# Nanobody design against archaeal prefoldin subunit alpha

Target, archaeal prefoldin subunit alpha: MATNQEQFEVLAAEANYHQRYAQDIQNQMQALNQVEAEMDRTLQALASLKDGKSSMFNIGSGVFVRGELKQVNRLMLNVGANVMVEKDPAGATEFLNEKKKELADARQELLQSMHAISSRLKEIDDEARRILKSERRE

Starting binder, a nanobody (VHH): QVQLVESGGGLVQPGRSLRLSCAASGYTSRSGYMAWYRQAPGKQRELVASIIVGIVINYADSVKGRFTISRDNGKNTVYLQMNSLKPEDTAVYYCNVGPLGYWGQGTQVTVSS

Backbone model:
Amino acid sequence: MATNQEQFEVLAAEANYHQRYAQDIQNQMQALNQVEAEMDRTLQALASLKDGKSSMFNIGSGVFVRGELKQVNRLMLNVGANVMVEKDPAGATEFLNEKKKELADARQELLQSMHAISSRLKEIDDEARRILKSERRE
Amino acid sequence: QVQLVESGGGLVQPGRSLRLSCAASGYTSRSGYMAWYRQAPGKQRELVASIIVGIVINYADSVKGRFTISRDNGKNTVYLQMNSLKPEDTAVYYCNVGPLGYWGQGTQVTVSS
């Protein structure tokens, strides 16, 4: 039969685990939001692509070269695992919008996990308070 | 019913490599969220790596540059390539699928000095 002190130690360990797991999920949601914002900027850039547009191209280590865009209707997309496919701007836009939908679904799953963790942490807090009440009654 | 089968653990010398895999069945995730956690003796379970939709990847600081998480497109299988293994990497490694707490039984990785 566990003492009240042993019961508190078990509850504290479980709470600590869930709090760390929640922090991991929050960090992943922040990374998700950053990737979505990057996709939004790319979608805006796709809408303004034109042949002859002057651009600065980073060739590494902060070294840039000036150039002009050509054949902007023939984009190369990395669709995962370094597989490159050719698409026009409309096709690239469709691809990115599909990826944004997948990110929105992922966000919903992470939010559901956060809700479940919060509910579990409340249960742990309620149990700890019940033990404290029984101690005060002696 | 969700089943997670981890494999690829073992005993290796420091500096060597292992590749873990985890096959998930009975669970369909729209997000494709998959992660590896590890638990060393006397320590709390900690995140090692996670991957969402094949593009949002996170690593623990202690494994950055040495470990690589990946997943099979079209399948619920996640891999962890572990290079330059250190004794500190000794732990039971758990696959995690779906943020609602689906976990595997774990696979032991032991790096013997």

The site lay mainly on two helical stretches of the target, Asn16 to Met39 and Lys99 to Ile117. Numbering is sequential along each chain, not by an antibody scheme. Every structure and binding effect described here is a computational prediction, not a measurement. Each candidate carried mutations in the binder and was compared with the parent, the best design up to that point.

## 1. Tyr27→Lys/Asn96→Phe

Tyr27 in CDR1 grazed target Glu109, and Asn96 in CDR3 hydrogen-bonded to target Tyr21. Binding was evaluated for the pair, which was predicted to hurt it. No reliable pose emerged. Phenylalanine cannot make the side-chain hydrogen bond, but neither mutation was tested alone.

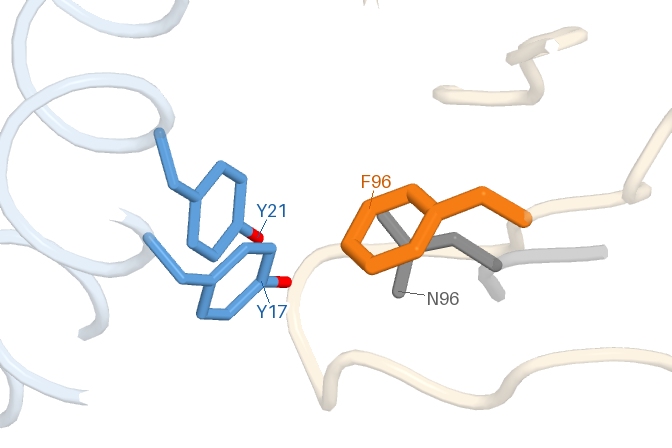
Asn96→Phe beside target Tyr17 and Tyr21, with the old side chain gray, the new one orange and target residues blue. Here and below, any dashes link polar atoms that lie close in one sampled model; the discussion ignores those that don't recur across predictions.

## 2. Ile55→Val/Val56→Gln

In CDR2, Ile55 brushed target Val35 and Met39, while Val56 rested against target Ala31, Leu32 and Val35. What followed for predicted binding was severe impairment. The pose was uncertain, but a polar glutamine plausibly suited this hydrophobic patch poorly.

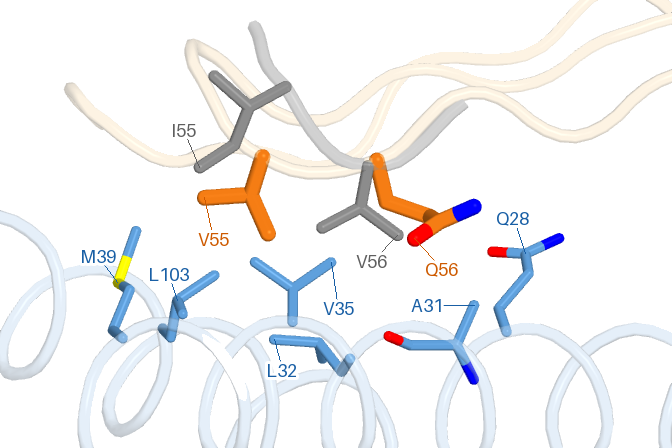
Ile55→Val/Val56→Gln, laid onto the parent's pose, near target Ala31, Leu32, Val35 and Met39.

## 3. Ser29→Thr

Ser29 in CDR1 hydrogen-bonded to target Glu109. With threonine there, engagement with the target was expected to be impaired. The hydroxyl remained, and without a dependable pose the contacts offered no explanation.

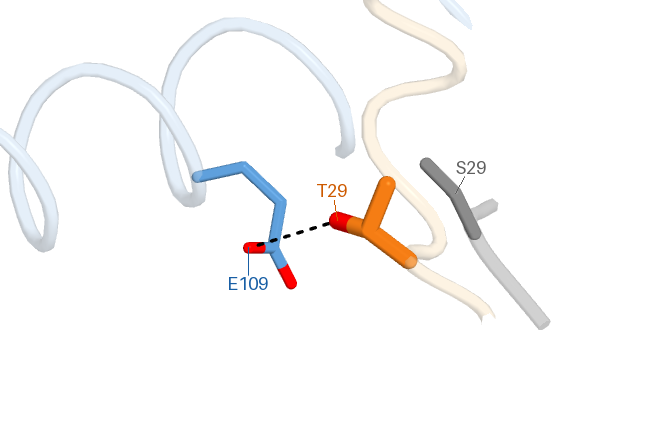
Ser29→Thr beside target Glu109.

## 4. Ser29→Leu/Pro99→Tyr

Ser29 bonded to target Glu109, while Pro99 in CDR3 lay against that glutamate and made a backbone hydrogen bond to target Ser113. The variant behaved as a compromised binder in the model. It could not be placed with confidence, and either the lost hydroxyl or the added bulk may have been responsible.

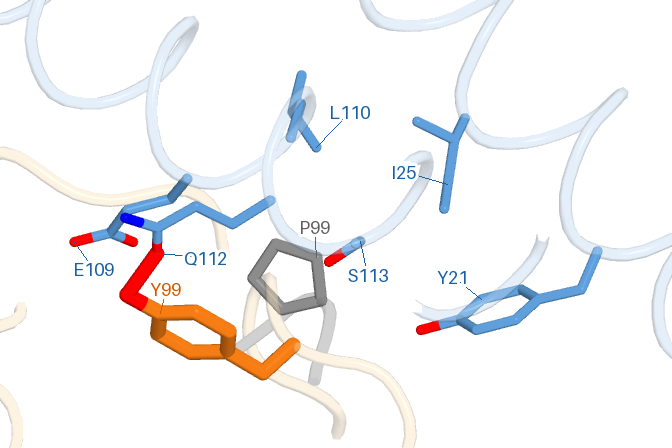
Pro99→Tyr near target Glu109, Leu110 and Ser113.

## 5. Val53→Ala

Val53 in CDR2 packed against target Glu102. The computed result for alanine was a gain in binding, and this candidate became the parent.

Ala53 kept that contact and added a backbone hydrogen bond to target Lys99, perhaps because a smaller side chain let the loop approach more closely. Framework Glu46 gained a salt bridge with target Arg20, although binder Ser29, Tyr37 and Gln44 lost hydrogen bonds.

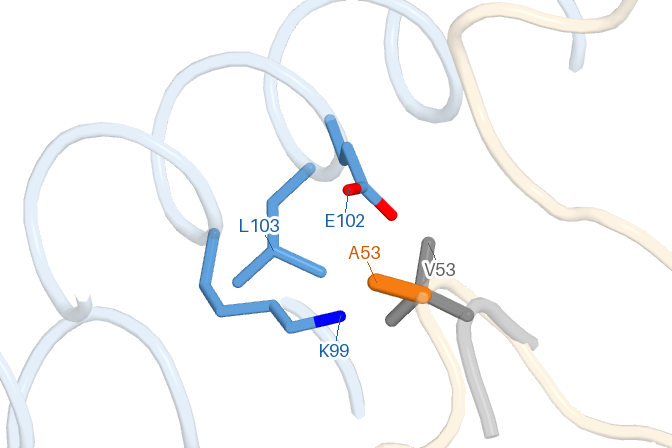
Val53→Ala with target Lys99, Glu102 and Leu103.

## 6. Ala53→Arg

Ala53 touched target Glu102 and bonded through its backbone to target Lys99. The arginine variant was predicted to bind far less tightly than the parent. Arg53 formed a salt bridge with Glu102, but the Lys99 bond and the bridge from binder Glu46 to target Arg20 disappeared. Matching the local charge apparently did not compensate for the bulk.

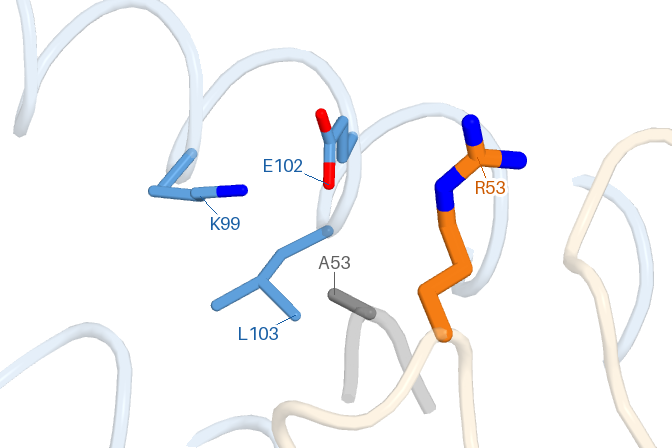
Ala53→Arg with target Lys99, Glu102 and Leu103.

## 7. Tyr33→Gln

Tyr33 in CDR1 both packed against target Gln28 and hydrogen-bonded to it. Glutamine hurt predicted binding badly. Gln33 kept the hydrogen bond but not the packing, and binder Ser50 lost its own bond to Gln28. A polar group alone seemed a poor replacement for the ring's broad surface.

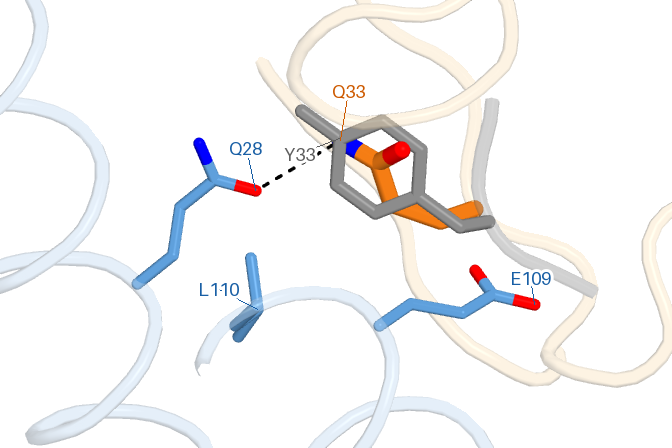
Tyr33→Gln with target Gln28, Glu109 and Leu110.

## 8. Ile55→Pro

In the current parent, Ile55 lay against target Met39 and Lys99. Proline brought a large impairment in modelled binding. No credible pose was found. Proline has less hydrophobic reach and constrains the backbone, so it may have distorted CDR2.

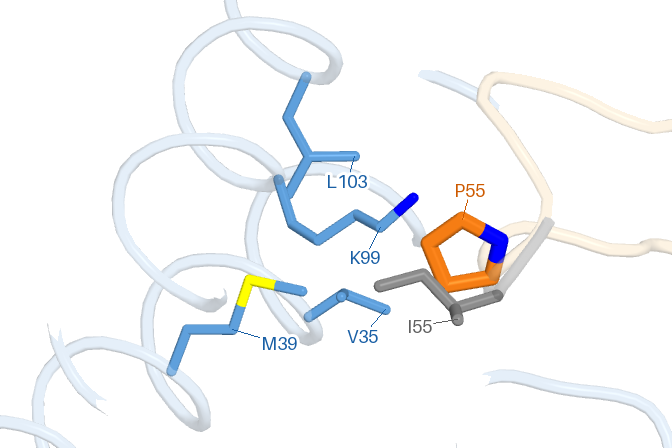
Ile55→Pro near target Val35, Met39, Lys99 and Leu103.

## 9. Arg30→Gly/Tyr33→Phe

Arg30 in CDR1 leaned on target Asp105, and Tyr33 made its packing contact and hydrogen bond with target Gln28. With both mutations, engagement was expected to be greatly impaired.

Gly30 only grazed target Glu109. Phe33 packed against target Gln28 and Leu110 but had no hydroxyl to bond with, and the bond from binder Ser50 to Gln28 also went. These losses, or glycine's flexibility, could have contributed.

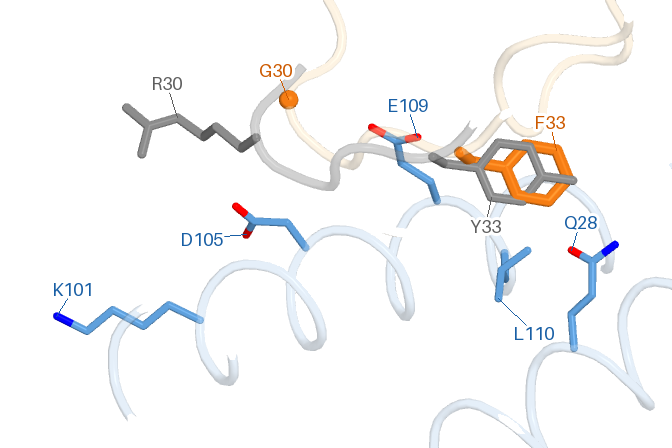
Arg30→Gly/Tyr33→Phe with target Gln28, Asp105, Glu109 and Leu110.

## 10. Ala53→Gln

Ala53 sat against target Glu102, its backbone bonded to target Lys99. The glutamine variant was modelled as a weaker binder. Gln53 still met Glu102, but the Lys99 bond and the salt bridge from binder Glu46 were lost, as with arginine. Since glutamine is neutral, size seemed the likelier problem.

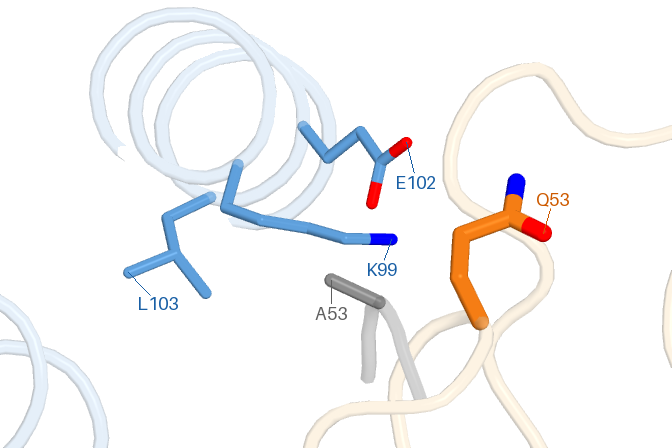
Ala53→Gln with target Lys99, Glu102 and Leu103.

## 11. Ser31→Lys

Ser31 in CDR1 nestled against target Asp105 and Ala106 and hydrogen-bonded to target Glu109. The computed result for lysine was a loss relative to the parent. Lys31 made only glancing contact with target Glu102 and Ala106, forming no salt bridge despite the acidic surroundings. The spot probably suited a short hydrogen-bond donor better.

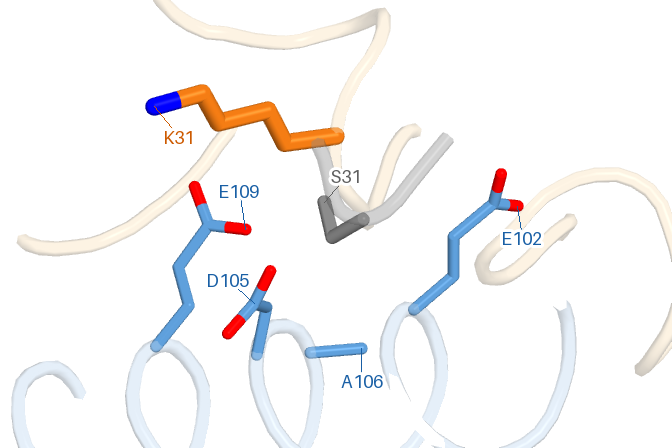
Ser31→Lys with target Glu102, Asp105, Ala106 and Glu109.

## 12. Ser31→Asp/Ser50→Tyr

Ser31 hydrogen-bonded to target Glu109, and Ser50 in CDR2 to target Gln28. The variant was predicted to bind much less tightly. Its pose was unresolved. Aspartate may have been repelled by the target's acidic residues, or tyrosine may have crowded Gln28.

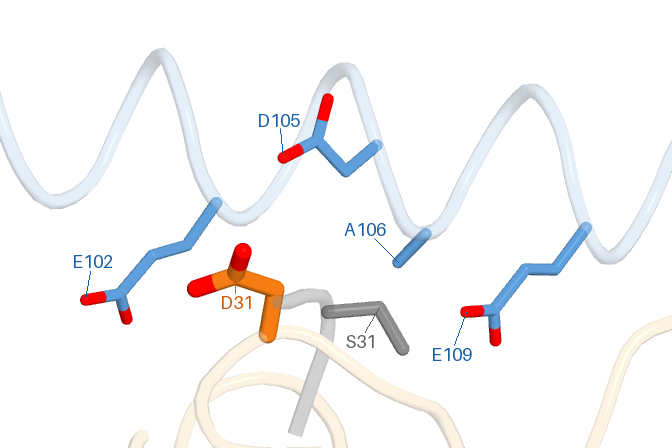
Ser31→Asp near target Glu102, Asp105, Ala106 and Glu109.

## 13. Asn58→Val

Asn58 in CDR2 made only faint contact with target Asn27, Gln28 and Ala31. Valine helped predicted binding and was carried forward. Val58 packed against Gln28, and no other contacts changed. A compact nonpolar group probably covered that glutamine better than an amide with no bonding partner on the target.

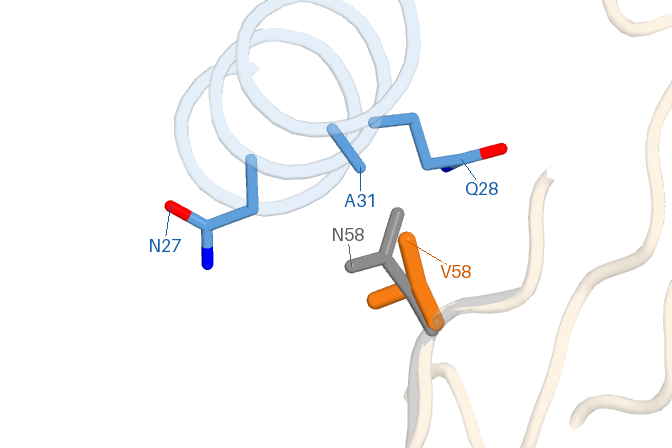
Asn58→Val with target Asn27, Gln28 and Ala31.

## 14. Ala53→Lys

Ala53 retained its contacts with target Lys99 and Glu102 in the new parent. What followed from lysine was impairment of computed binding. Lys53 scarcely reached Glu102, the backbone bond to Lys99 vanished, and binder Tyr33 lost its hydrogen bond to target Gln28. Again, a long side chain seemed to unsettle the fit.

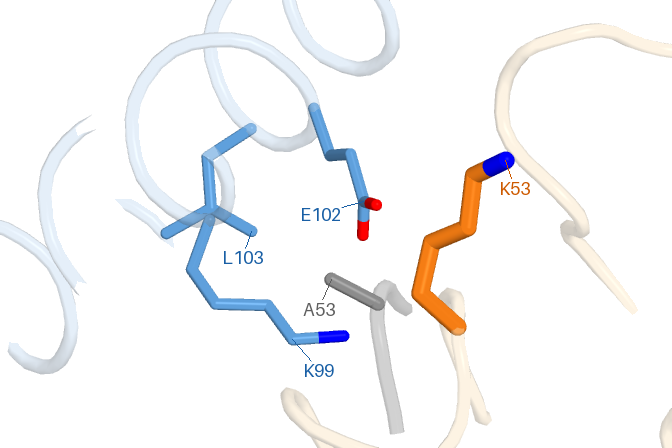
Ala53→Lys with target Lys99, Glu102 and Leu103.

## 15. Ala53→Phe/Val56→Leu

Ala53 met target Lys99 and Glu102, while Val56 sat among target Ala31, Leu32, Val35 and Leu103. Engagement was expected to be severely impaired by the pair. No trustworthy pose resulted. Crowding was plausible, but the larger residue at 53 could have sufficed, leaving leucine's own effect unknown.

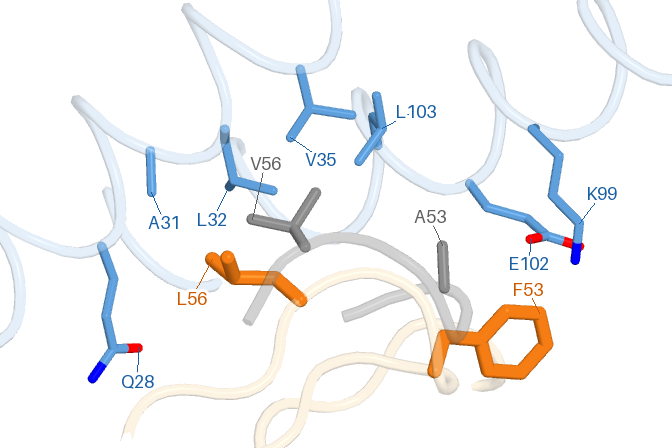
Ala53→Phe/Val56→Leu near target Ala31, Leu32, Val35, Lys99, Glu102 and Leu103.

## 16. Tyr33→Leu/Val58→Pro

Tyr33 and Val58 both packed against target Gln28, and the tyrosine also hydrogen-bonded to it. The variant behaved as a heavily compromised binder in the model. Leu33 touched target Leu110 instead, Pro58 made no lasting contact, and binder Ser50 lost its hydrogen bond. Releasing Gln28 probably mattered, though the two mutations' shares were unclear.

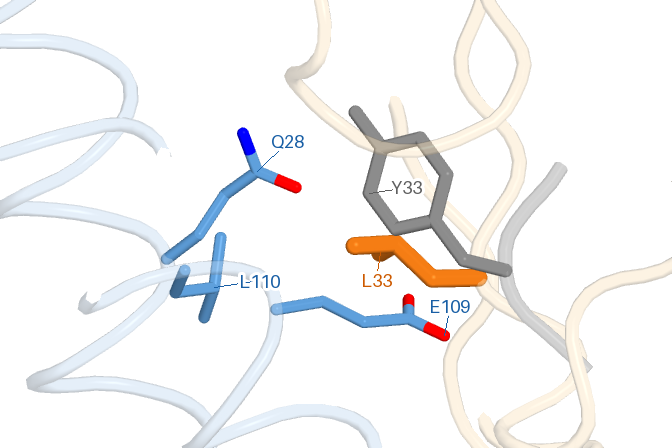
Tyr33→Leu with target Gln28, Glu109 and Leu110.

## 17. Pro99→Val/Gly101→Thr

In CDR3, Pro99 packed against target Glu109 and Leu110, with backbone hydrogen bonds to target Tyr21 and Ser113. Gly101 had no stable target contact. The computed result was a gain over the parent, and both mutations were kept.

Val99 lost the Tyr21 bond but retained the other contacts and also packed against Ser113. Binder Leu100 shifted from target Gln112 and Ser113 to Tyr21. Thr101 made no stable contact either, but may have reshaped the loop, so neither mutation could be credited alone.

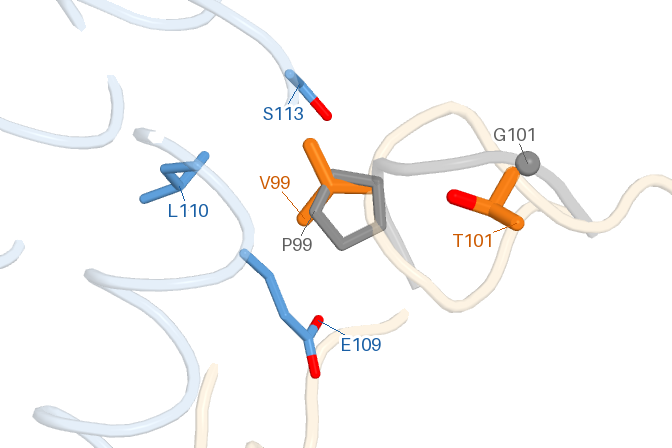
Pro99→Val/Gly101→Thr with target Glu109, Leu110 and Ser113.

## 18. Arg30→Ser/Val99→Pro

Arg30 rested on target Asp105. Val99 lay against target Glu109, Leu110 and Ser113, with a backbone bond to the serine. The variant was predicted to bind about as tightly as the parent, which was retained.

Ser30 hydrogen-bonded to Asp105, and Pro99 kept the Ser113 bond without packing against that residue. Both mutations may have been neutral, or their effects may have cancelled.

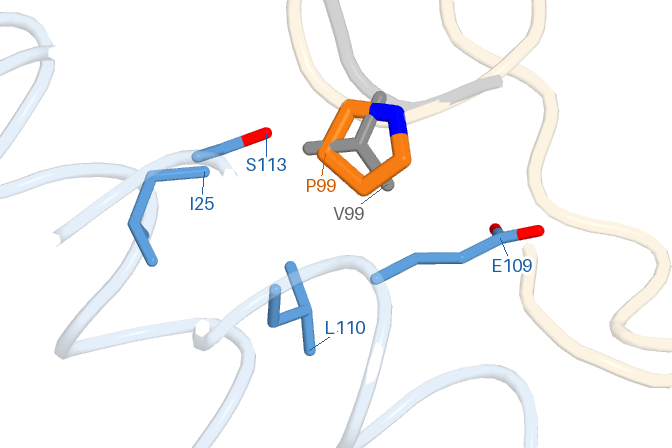
Val99→Pro with target Ile25, Glu109, Leu110 and Ser113.

## Final design and what the predictions favor

The best design was candidate 17, carrying Val53→Ala/Asn58→Val/Pro99→Val/Gly101→Thr. It was predicted to bind far better than the start, with a confidently modelled interface.

Final sequence: QVQLVESGGGLVQPGRSLRLSCAASGYTSRSGYMAWYRQAPGKQRELVASIIAGIVIVYADSVKGRFTISRDNGKNTVYLQMNSLKPEDTAVYYCNVGVLTYWGQGTQVTVSS

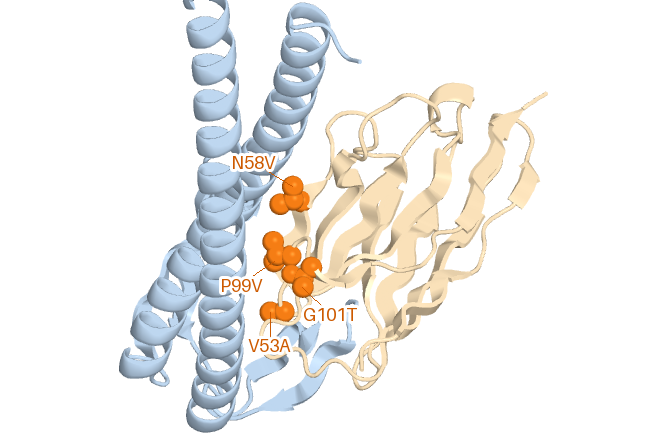
The whole final complex, with the target pale blue, the binder pale orange and side chains that differ from the start as orange spheres.

The predictions favored surrounding target Gln28 with binder Tyr33, which supplied both a ring and a hydroxyl, the small polar Ser50 and the nonpolar Val58. In CDR2, they favored a small alanine at 53, with its backbone bonded to target Lys99, and branched hydrophobic Ile55 and Val56 on the target patch from Ala31 to Met39.

Against target Asp105, Ala106 and Glu109, a short donor such as Ser31 was preferred, while binder position 30 accommodated arginine or, alongside Pro99, serine. At binder position 99, compact valine or proline fitted against target Leu110 and Ser113, with Thr101 present in the best loop. The framework also took part, with Glu46 pairing with target Arg20 and Tyr37 joining CDR3's Leu100 on target Tyr21.

The predictions argued against enlarging binder position 53, replacing Tyr33, putting proline at 55, or adding long positive side chains at 31 or 53 simply because the target nearby was acidic.